# Antibody substitutions against a Nocardiopsis monooxygenase family protein

The target is an antibiotic biosynthesis monooxygenase family protein from Nocardiopsis, or possibly one domain of it.

Target sequence: MLTLIITFTVTGDPDAFVEAQSAVIAHASGFPGFGGSQLHRSLTDPNTYVEVVEWADADAHRAAVADPDFRLRLGEMARHVTASSDRFEPIGAH

Starting antibody Fv, numbered sequentially along each chain: VH: QVQLVQSGAEVKKPGASVKVSCKASGYTFTSYDINWVRQAPGQGLEWIGWIYPGTGRTKYNEKFKGRVTMTRDTSISTAYMELSRLRSDDTAVYYCATSPDLFDPEKGYWGQGTLVTVSS VL: DIQMTQSPSSLSASVGDRVTITCKASQNIAFFLAWFQQKPGKAPKALIYSARKLESGVPSRFSGSGSGTDFTLTISSLQPEDFATYYCQQDLQPPYTFGQGTKLEIK

Predicted structure:
């Protein structure tokens, strides 16, 4: 299980970002190994969002993000934000 | 500070092979593609392929398929590109480079280049 | 393969001029376009990623614009250190093709 944690800083319209992000996740759900996503909005900074995304493994994630159609969707979302991410593995559940 | 350091210049005869190395530092080597790009003297840039060091998965430009092999050694954070059955028109500077990730935009670092000269 | 066509192939300009270089993709590449600067005997240096975003440490006189198929690199006030060859590259899909280059010369 590969977990991605992505921090978005909206540089444009937050509603346009959320709509574009929803389209990215809908497209991602069609790829092998997609494990779901949850988008969070900061309660203290209206321009900050955090997304937690699950993939079966690094290969599944790499194959999906290499797909040209998926990359086009990511490009549309990127019009509205700057982002940073890191990769995690689960080590505990509660 | 991301750094890509390549092996030294090579002189080869037609029909030989060459293996160029690219040692990475300053980032997590296994997490990002290494691209290989070449530039013949006085010419533009040509993409050869990439390797994903985390799994060793590769993608090659069809022009080089059958003659190029990309590998890595994760224990020393080093990528390799081997080009076989060399011809005189393979004379070029060979570069390794990181690729920008949409969510990790500060990638775009290049090695210093390795001149490979193929002459009889 | 996606073809990348740069214009012009070469350009002469004076210090202080505004310089524009264009890059056209043979199909829609959204914002998956990078710009590079290369000086003689040196490796390329990344300038712009995602069509319009400046790489760290690149002077603000450089800017990128465009999306889809038509892209522009602009230098707002040319400096002596800016003469070089400039390349665009699409990074939507393999092979990640480059434009043929634009050589910028100082008059």
């Amino acid at each position: 299980m590969l977990t991605l944690i992505i921090t978005f800083t909206v540089t444009g319209d937050p509603d346009a970002f959320v709509e574009a992000q929803s389209a990215v996740i809908a497209h991602a759900s069609g790829f092998p190994g997609f494990g779901g996503s949850q988008l969070h909005r900061s309660l203290t900074d209206p321009n900050t969002y955090v997304e937690v995304v699950e993939w079966a493994d690094a290969d599944a994630h790499r194959a999906a993000v290499a797909d040209p159609d998926f990359r086009l969707r990511l490009g549309e979302m990127a019009r509205h934000v700057t982002a940073s991410s890191d990769r995690f593995e689960p080590i505990g559940a509660h | 500070q991301v750094q890509l350091v390549q092996s030294g210049a090579e002189v080869k005869k037609p029909g030989a092979s060459v293996k160029v190395s690219c040692k990475a530092s300053g980032y997590t080597f296994t997490s990002y593609d290494i691209n290989w790009v070449r530039q013949a003297p006085g010419q533009g840039l040509e993409w050869i392929g990439w390797i994903y060091p985390g799994t060793g998965r590769t993608k090659y430009n069809e022009k080089f398929k059958g003659r190029v092999t990309m590998t890595r050694d994760t224990s020393i954070s080093t990528a390799y590109m081997e080009l076989s059955r060399l011809r005189s028109d393979d004379t070029a500077v060979y570069y390794c480079a990181t690729s920008p990730d949409l969510f990790d935009p500060e990638k775009g670092y290049w090695g210093q280049g390795t001149l490979v000269t193929v002459s009889s | 393969d996606i073809q990348m066509t740069q214009s012009p192939s070469s350009l002469s300009a004076s210090v202080g001029d505004r310089v524009t270089i264009t890059c056209k993709a043979s199909q829609n590449i959204a914002f998956f376009l990078a710009w590079f600067q290369q000086k003689p005997g040196k490796a390329p240096k990344a300038l712009i990623y995602s069509a319009r975003k400046l790489e760290s440490g690149v002077p603000s006189r450089f800017s990128g614009s465009g999306s889809g198929t038509d892209f522009t690199l602009t230098i707002s006030s040319l400096q002596p250190e800016d003469f070089a060859t400039y390349y665009c590259q699409q990074d939507l899909q393999p092979p990640y093709t480059f434009g043929q280059g634009t050589k910028l010369e100082i008059k």

All structures and outcomes here are computed predictions, and none has been checked by experiment.

## Light-chain R52Q

Light-chain Arg52, in CDR-L2, has no steady contact with the target. Replacing it with glutamine is predicted to be harmless. Gln52 makes no lasting contact either, so the charge probably matters little in this pose. The starting antibody remains the working design.

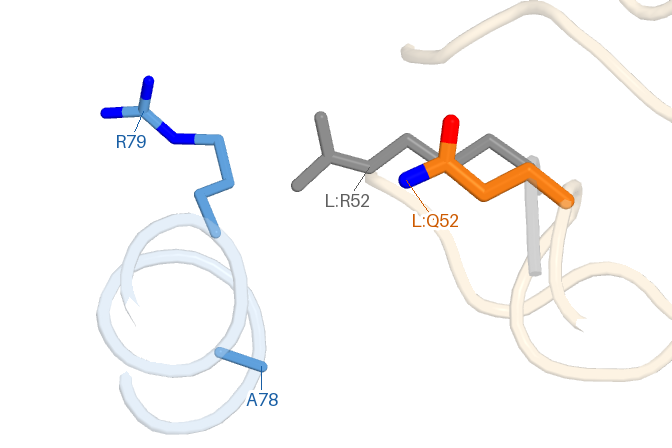
Light-chain R52Q is shown near target Ala78 and Arg79, with the old side chain gray, the new one orange and target residues blue. In every panel, a dashed line is a polar contact in that particular model; the text follows the consensus of the predictions, so the two can differ.

## Light-chain I29L + D91E + L92A

Light-chain Ile29 grazes target Leu72. In CDR-L3, Asp91 and Leu92 hydrogen-bond through their backbones to target Arg71, and Leu92 also lies against Arg71 and Leu72. With all three replaced, the modelled interaction gets weaker. No reliable pose emerges, and the substitutions are dropped. Alanine may leave too little hydrophobic surface against Leu72, though any of the three could be responsible.

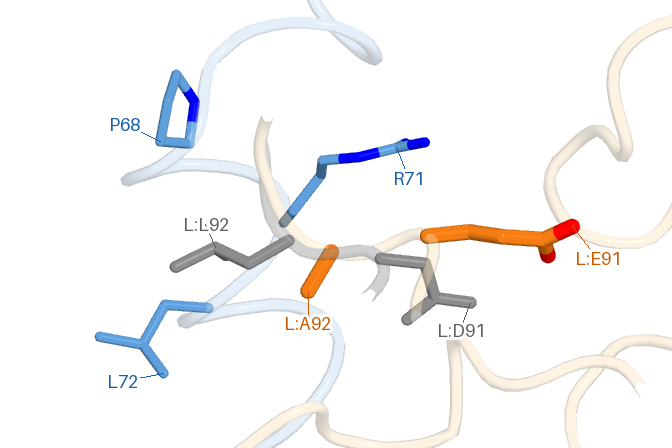
Light-chain L92A and D91E are shown with target Pro68, Arg71 and Leu72.

## Light-chain D91T

Here light-chain Asp91, with its backbone bond to target Arg71, alone becomes threonine. The substitution is predicted to be helpful and enters the working design. Thr91 keeps the bond, while light-chain Phe32 loses contact with target Gly75. These contacts do not explain the gain, although a neutral side chain may be easier to bury than a carboxylate.

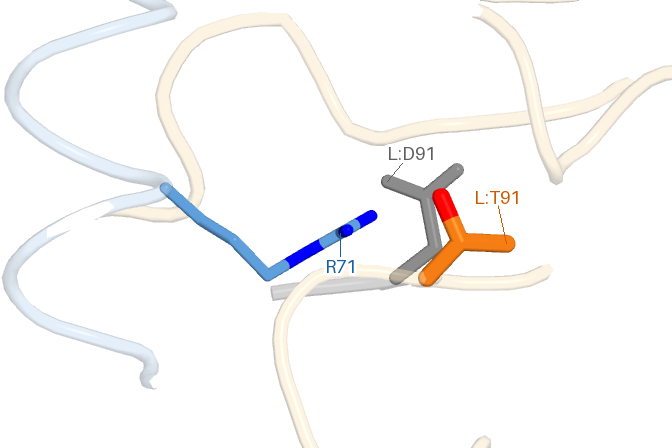
Light-chain D91T is shown with target Arg71.

## Light-chain F32E

Light-chain Phe32, in CDR-L1, rests against target Arg71. With glutamate in its place, the modelled interaction gets much weaker, and the substitution is rejected. The antibody no longer has a dependable pose. An acid might seem a natural partner for arginine, but this site probably needs a broad ring against the arginine's flat group and hydrocarbon stem.

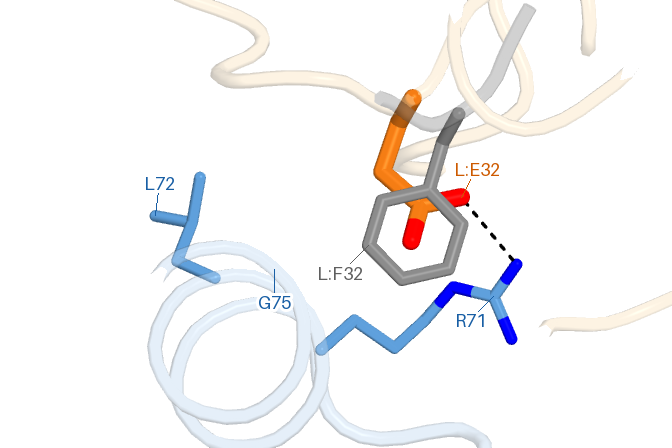
Light-chain F32E is shown with target Arg71, Leu72 and Gly75.

## Heavy-chain S31D

Heavy-chain Ser31, in CDR-H1, only brushes Arg87 on a target strand. Aspartate here leaves the predicted interaction about the same and is not kept. Asp31 forms a salt bridge with Arg87, while heavy-chain Trp50 loses its packing on target Arg62. The two effects may cancel, or the bridge may barely repay the cost of shedding water.

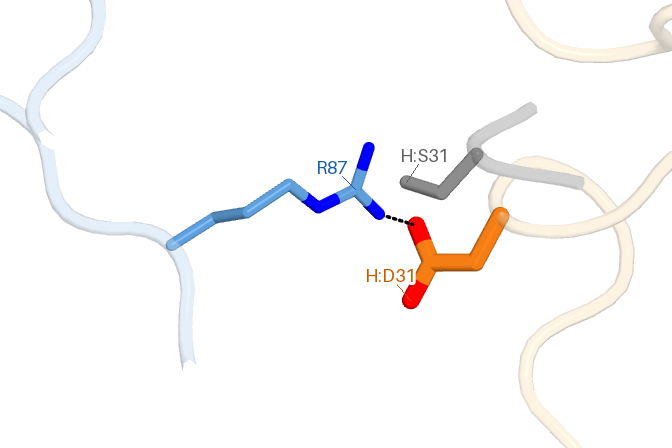
Heavy-chain S31D is shown with target Arg87.

## Light-chain F32W

Light-chain Phe32, which leans on target Arg71, now becomes tryptophan. The modelled interaction gets stronger, and the working design takes up F32W.

Trp32 packs against target Arg71 and Leu74 and hydrogen-bonds to the Arg71 backbone. Light-chain Leu92 gives up its own bond to Arg71 but reaches target Pro68, and heavy-chain Phe103 gains target His61 and Val65. The indole likely suits this helix because it combines a larger surface with an NH donor that phenylalanine lacks.

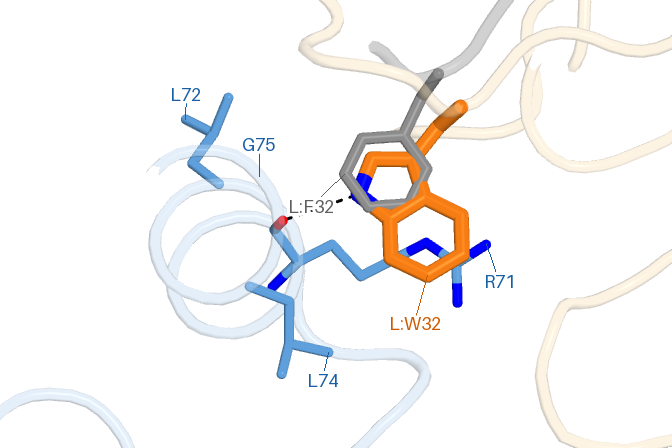
Light-chain F32W is shown with target Arg71, Leu72, Leu74 and Gly75.

## Light-chain L92W + Q93V

Light-chain Leu92 covers target Pro68, Arg71 and Leu72, and light-chain Gln93 also meets Pro68. Changing them to tryptophan and valine is predicted to be very harmful, so both are discarded. No trustworthy pose is found. Tryptophan may be too bulky this close to the helix, or valine may fit poorly beside Pro68.

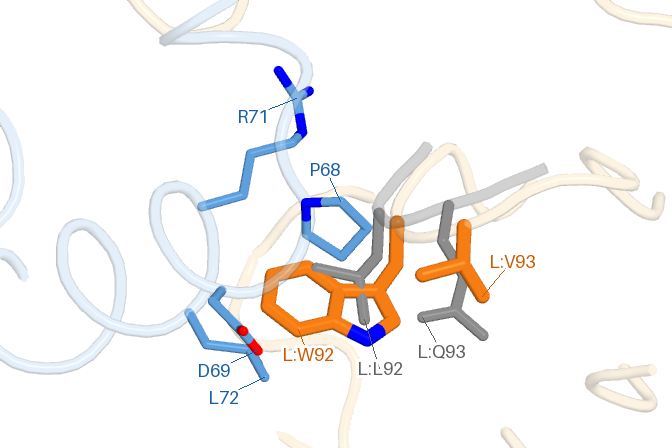
Light-chain L92W + Q93V is laid onto the earlier design's pose, with target Pro68, Asp69, Arg71 and Leu72.

## Heavy-chain L102T + F103I and light-chain F31Y

In CDR-H3, heavy-chain Leu102 skims target Ser85, and Phe103 sits against target His61, Val65 and Leu74. Light-chain Phe31 covers target Gly75 and Ala78. Together, the three substitutions are predicted to be harmless, and the working design stays as it is.

Thr102 grazes Val65 and Arg71, Ile103 packs on His61 and target Arg87, and Tyr31 keeps the old ring's partners. The tip of CDR-H3 appears able to trade one set of contacts for another.

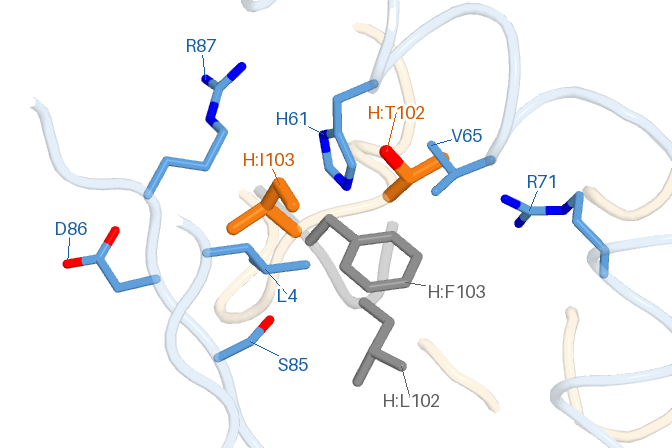
Heavy-chain F103I and L102T are shown with target residues including His61, Val65, Arg71, Ser85 and Arg87.

## Heavy-chain Y32V and light-chain F31Y + W32G

Heavy-chain Tyr32 both packs against and hydrogen-bonds to target Arg87. Light-chain Phe31 lies over target Gly75 and Ala78, while light-chain Trp32 holds target Arg71 and Leu74. After these substitutions the modelled interaction is far weaker, and none is retained.

The pose becomes uncertain. Since F31Y was tolerated in the previous design, suspicion falls on the two lost rings. Glycine removes the whole indole and may loosen the loop, but Y32V could share the blame.

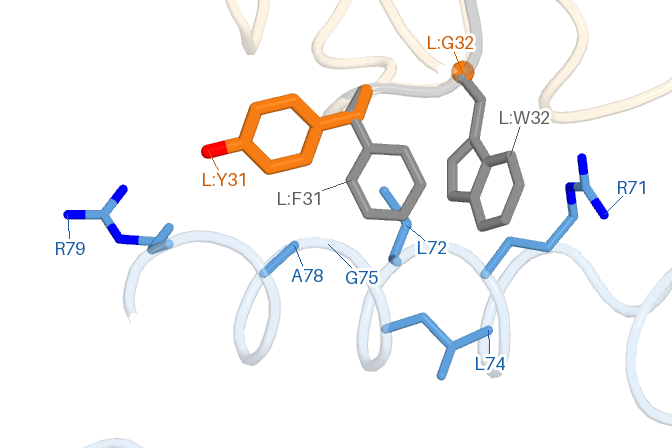
Light-chain F31Y + W32G is laid onto the earlier design's pose, with target residues including Arg71, Leu74, Gly75 and Ala78.

## Light-chain F31I + L92V

Light-chain Phe31 contacts target Gly75 and Ala78, and light-chain Leu92 spans target Pro68, Arg71 and Leu72. Smaller, β-branched residues at both positions are predicted to be helpful, and the pair joins the working design.

Ile31 keeps the same partners, whereas Val92 packs only on Leu72. Light-chain Asn28 gains hydrogen bonds to target Glu76 and Arg79, and light-chain Trp32 reaches Gly75. Less bulk may let CDR-L1 settle closer to the helix, though neither substitution can be credited alone.

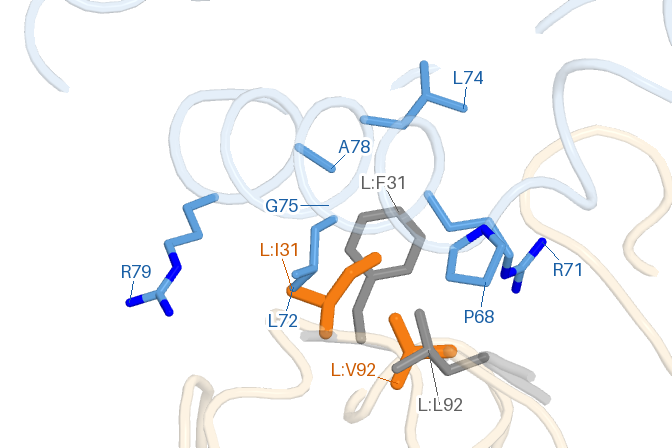
Light-chain F31I + L92V is shown with target residues including Pro68, Arg71, Leu72, Gly75 and Ala78.

## Heavy-chain D101S and light-chain W32F + R52H

In the working design, heavy-chain Asp101 forms a salt bridge with target Arg71. Light-chain Trp32 bonds to the Arg71 backbone and covers target Arg71, Leu74 and Gly75, and light-chain Arg52 now bonds to the backbone of target Val81. Replacing all three makes the modelled interaction much weaker, so the working design is unchanged.

Ser101 and His52 have no steady contacts, and Phe32 keeps only the packing on Arg71 and Gly75. Light-chain Asn28 also loses target Arg79. Reversing the earlier tryptophan gain probably contributes, along with the other lost polar contacts.

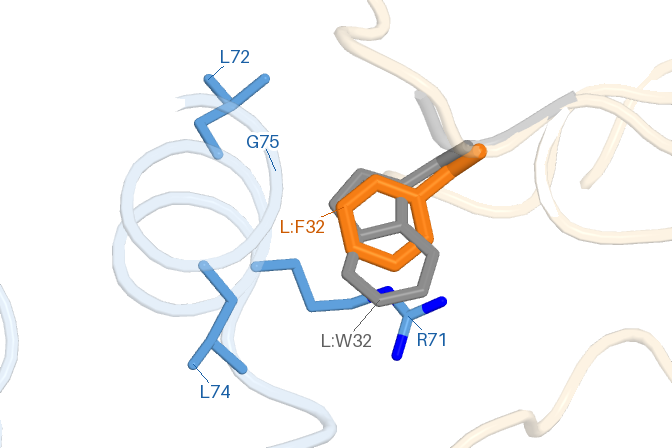
Light-chain W32F is shown with target Arg71, Leu72, Leu74 and Gly75.

## Heavy-chain T55S and light-chain T91Y

Heavy-chain Thr55, in CDR-H2, touches target Asp59, and light-chain Thr91 bonds through its backbone to target Arg71. Serine and tyrosine bring no clear change in the predicted interaction and are not adopted.

Ser55 adds a hydrogen bond to Asp59, and Tyr91 preserves the backbone bond. Heavy-chain Arg57 gains a salt bridge to Asp59, but heavy-chain Tyr52 loses its bond there, heavy-chain Asp101 its bridge to Arg71, and light-chain Asn28 its bond to target Arg79. Gains and losses seem to balance.

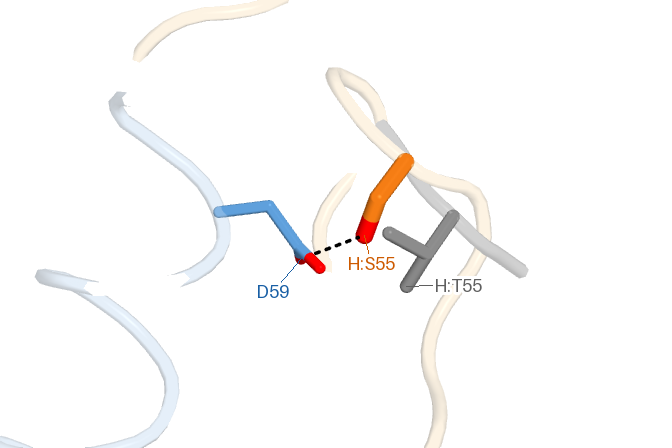
Heavy-chain T55S is shown with target Asp59.

## Light-chain P94Y

Light-chain Pro94 makes only glancing contact with target Pro68. Tyrosine here is predicted to be harmful and is set aside. Tyr94 merely grazes target Ala66. Despite some new packing nearby, light-chain Asn28 loses its bonds to target Glu76 and Arg79, and heavy-chain Tyr52 its bond to target Asp59. In this setting the ring may shift the antibody without finding a good seat.

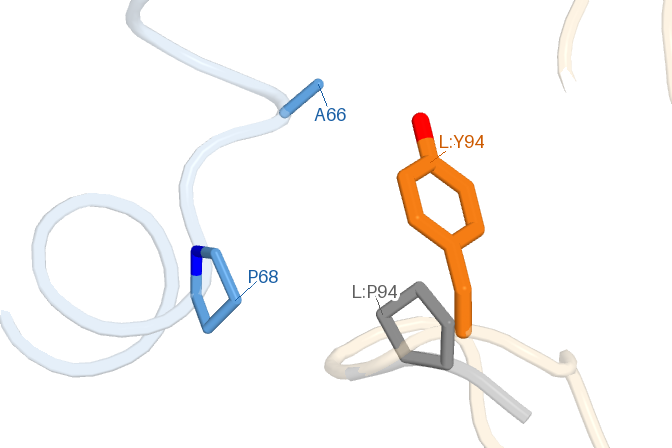
Light-chain P94Y is shown with target Ala66 and Pro68.

## Heavy-chain R57D and light-chain Q93M + P94Y

Heavy-chain Arg57 has no stable partner on the target. Light-chain Gln93 rests on target Pro68, which light-chain Pro94 only skims. With all three substituted, the modelled interaction gets stronger, and this becomes the working design.

Met93 stays on Pro68, while Tyr94 now packs there too and hydrogen-bonds to the backbone of target Ala66. Light-chain Val92 gains target Arg71, and Asp57 lightly touches target Arg62. Methionine may help seat the tyrosine, and aspartate may suit the nearby positive charge. Because P94Y alone was unfavorable, the gain appears to depend on one or both of its companions.

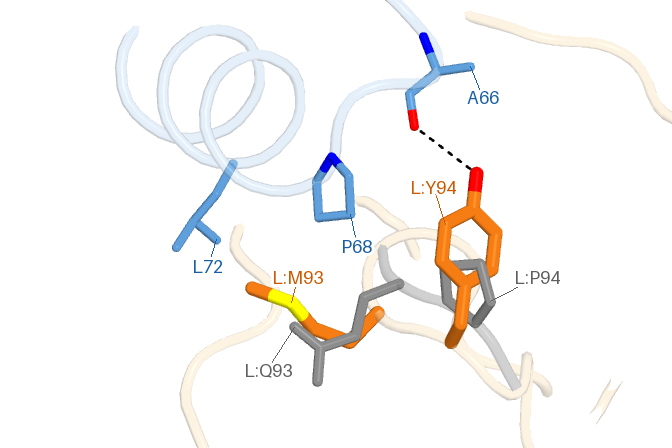
Light-chain Q93M + P94Y is shown with target Ala66, Pro68 and Leu72.

## Heavy-chain Y52L and light-chain N28F

Heavy-chain Tyr52 hydrogen-bonds to target Asp59 and packs against it and target Arg62. Light-chain Asn28 bonds to target Glu76 and Arg79. Exchanging them for leucine and phenylalanine weakens the modelled interaction, and neither is carried forward.

Leu52 packs on Asp59, Arg62 and target Ala63, and Phe28 finds target Leu72, but neither side chain can replace the hydrogen bonds. Neighboring contacts also rearrange. These charged patches probably prefer polar partners.

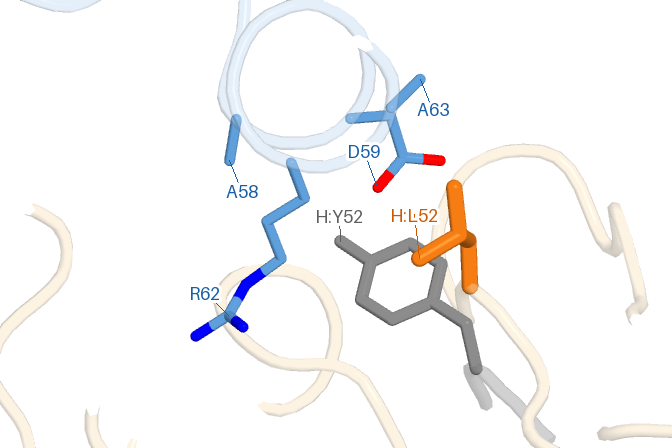
Heavy-chain Y52L is shown with target Ala58, Asp59, Arg62 and Ala63.

## Heavy-chain S31D + T55N + D101E

Heavy-chain Ser31 has no steady contact at this stage, Thr55 touches target Asp59, and Asp101 pairs with target Arg71. The combination is predicted to be harmless, and the working design stands. Asp31 again bridges to target Arg87 and Asn55 stays against Asp59, but the longer Glu101 only grazes Arg71. One salt bridge may simply compensate for the other.

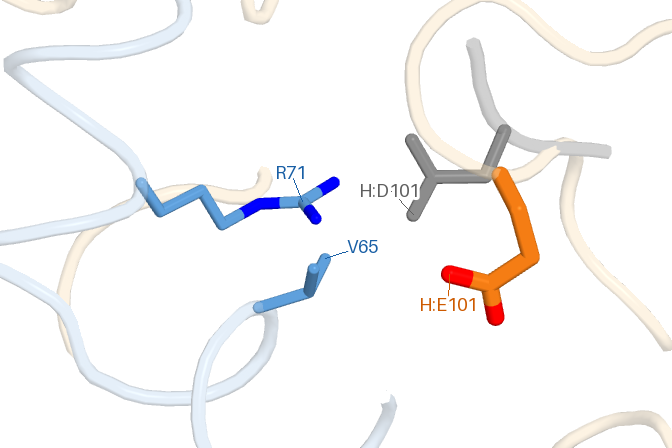
Heavy-chain D101E is shown with target Val65 and Arg71.

## Heavy-chain S99Q + E106F

Neither heavy-chain Ser99 nor Glu106, both in CDR-H3, has a lasting target contact. The modelled interaction is essentially unchanged by glutamine and phenylalanine, which are not kept. Gln99 brushes target Arg71, and Phe106 finds no partner. Heavy-chain Phe103 gains packing on target Ile6 and a backbone bond to target Ser85, again suggesting that this loop can rearrange with little net effect.

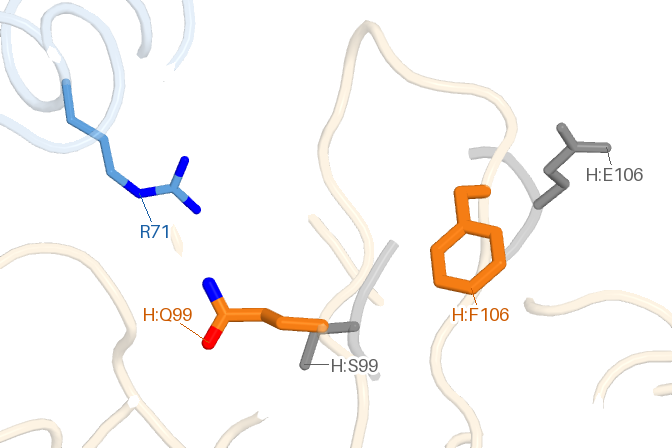
Heavy-chain S99Q + E106F is shown with target Arg71.

## The final design

The best design carries heavy-chain R57D and light-chain F31I + F32W + D91T + L92V + Q93M + P94Y. Its predicted interaction is far stronger than that of the starting antibody, and its interface is modelled with confidence.

Final sequence: VH: QVQLVQSGAEVKKPGASVKVSCKASGYTFTSYDINWVRQAPGQGLEWIGWIYPGTGDTKYNEKFKGRVTMTRDTSISTAYMELSRLRSDDTAVYYCATSPDLFDPEKGYWGQGTLVTVSS VL: DIQMTQSPSSLSASVGDRVTITCKASQNIAIWLAWFQQKPGKAPKALIYSARKLESGVPSRFSGSGSGTDFTLTISSLQPEDFATYYCQQTVMYPYTFGQGTKLEIK

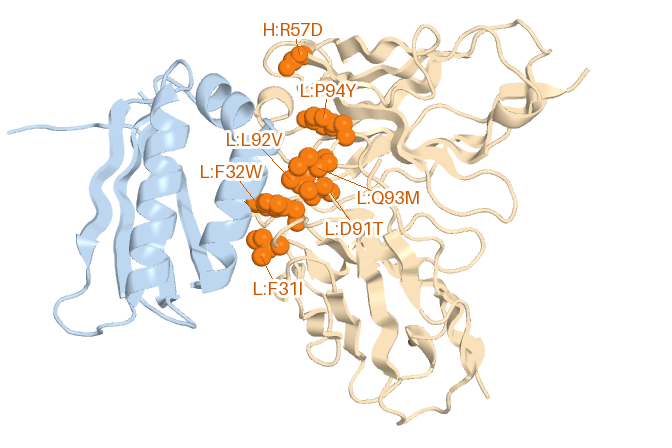
The whole final complex is shown with the target pale blue, the antibody pale orange and side chains that differ from the start as orange spheres.

## What this target wants from a binder

The predictions favor close light-chain packing along the target's helical surface from Ala66 to Arg79, centered on Arg71. Light-chain position 32 does best with tryptophan, which covers Arg71 and bonds to its backbone. Threonine is preferred to aspartate at light-chain 91. Compact hydrophobic residues at light-chain 31 and 92 are favored as a pair, facing target Gly75, Ala78 and Leu72. Light-chain Met93 and Tyr94 suit target Pro68 when introduced together with heavy-chain Asp57.

Around this core, the models favor keeping polar partners: light-chain Asn28 for target Glu76 and Arg79, and heavy-chain Tyr52 for target Asp59. In the final model, heavy-chain Asp33, Asp101 and Asp104 pair with target Arg62, Arg71 and Arg87, respectively, although adding an acid at heavy-chain 31 brings no predicted gain. Heavy-chain Phe103 supplies hydrophobic packing on target His61 and Leu74, in a loop that tolerates some variation.

The predictions argue against glutamate at light-chain 32 and against P94Y on its own. With less certainty, because these substitutions came in groups, they also disfavor glycine at light-chain 32, alanine or tryptophan at light-chain 92, and purely hydrophobic replacements for light-chain Asn28 and heavy-chain Tyr52.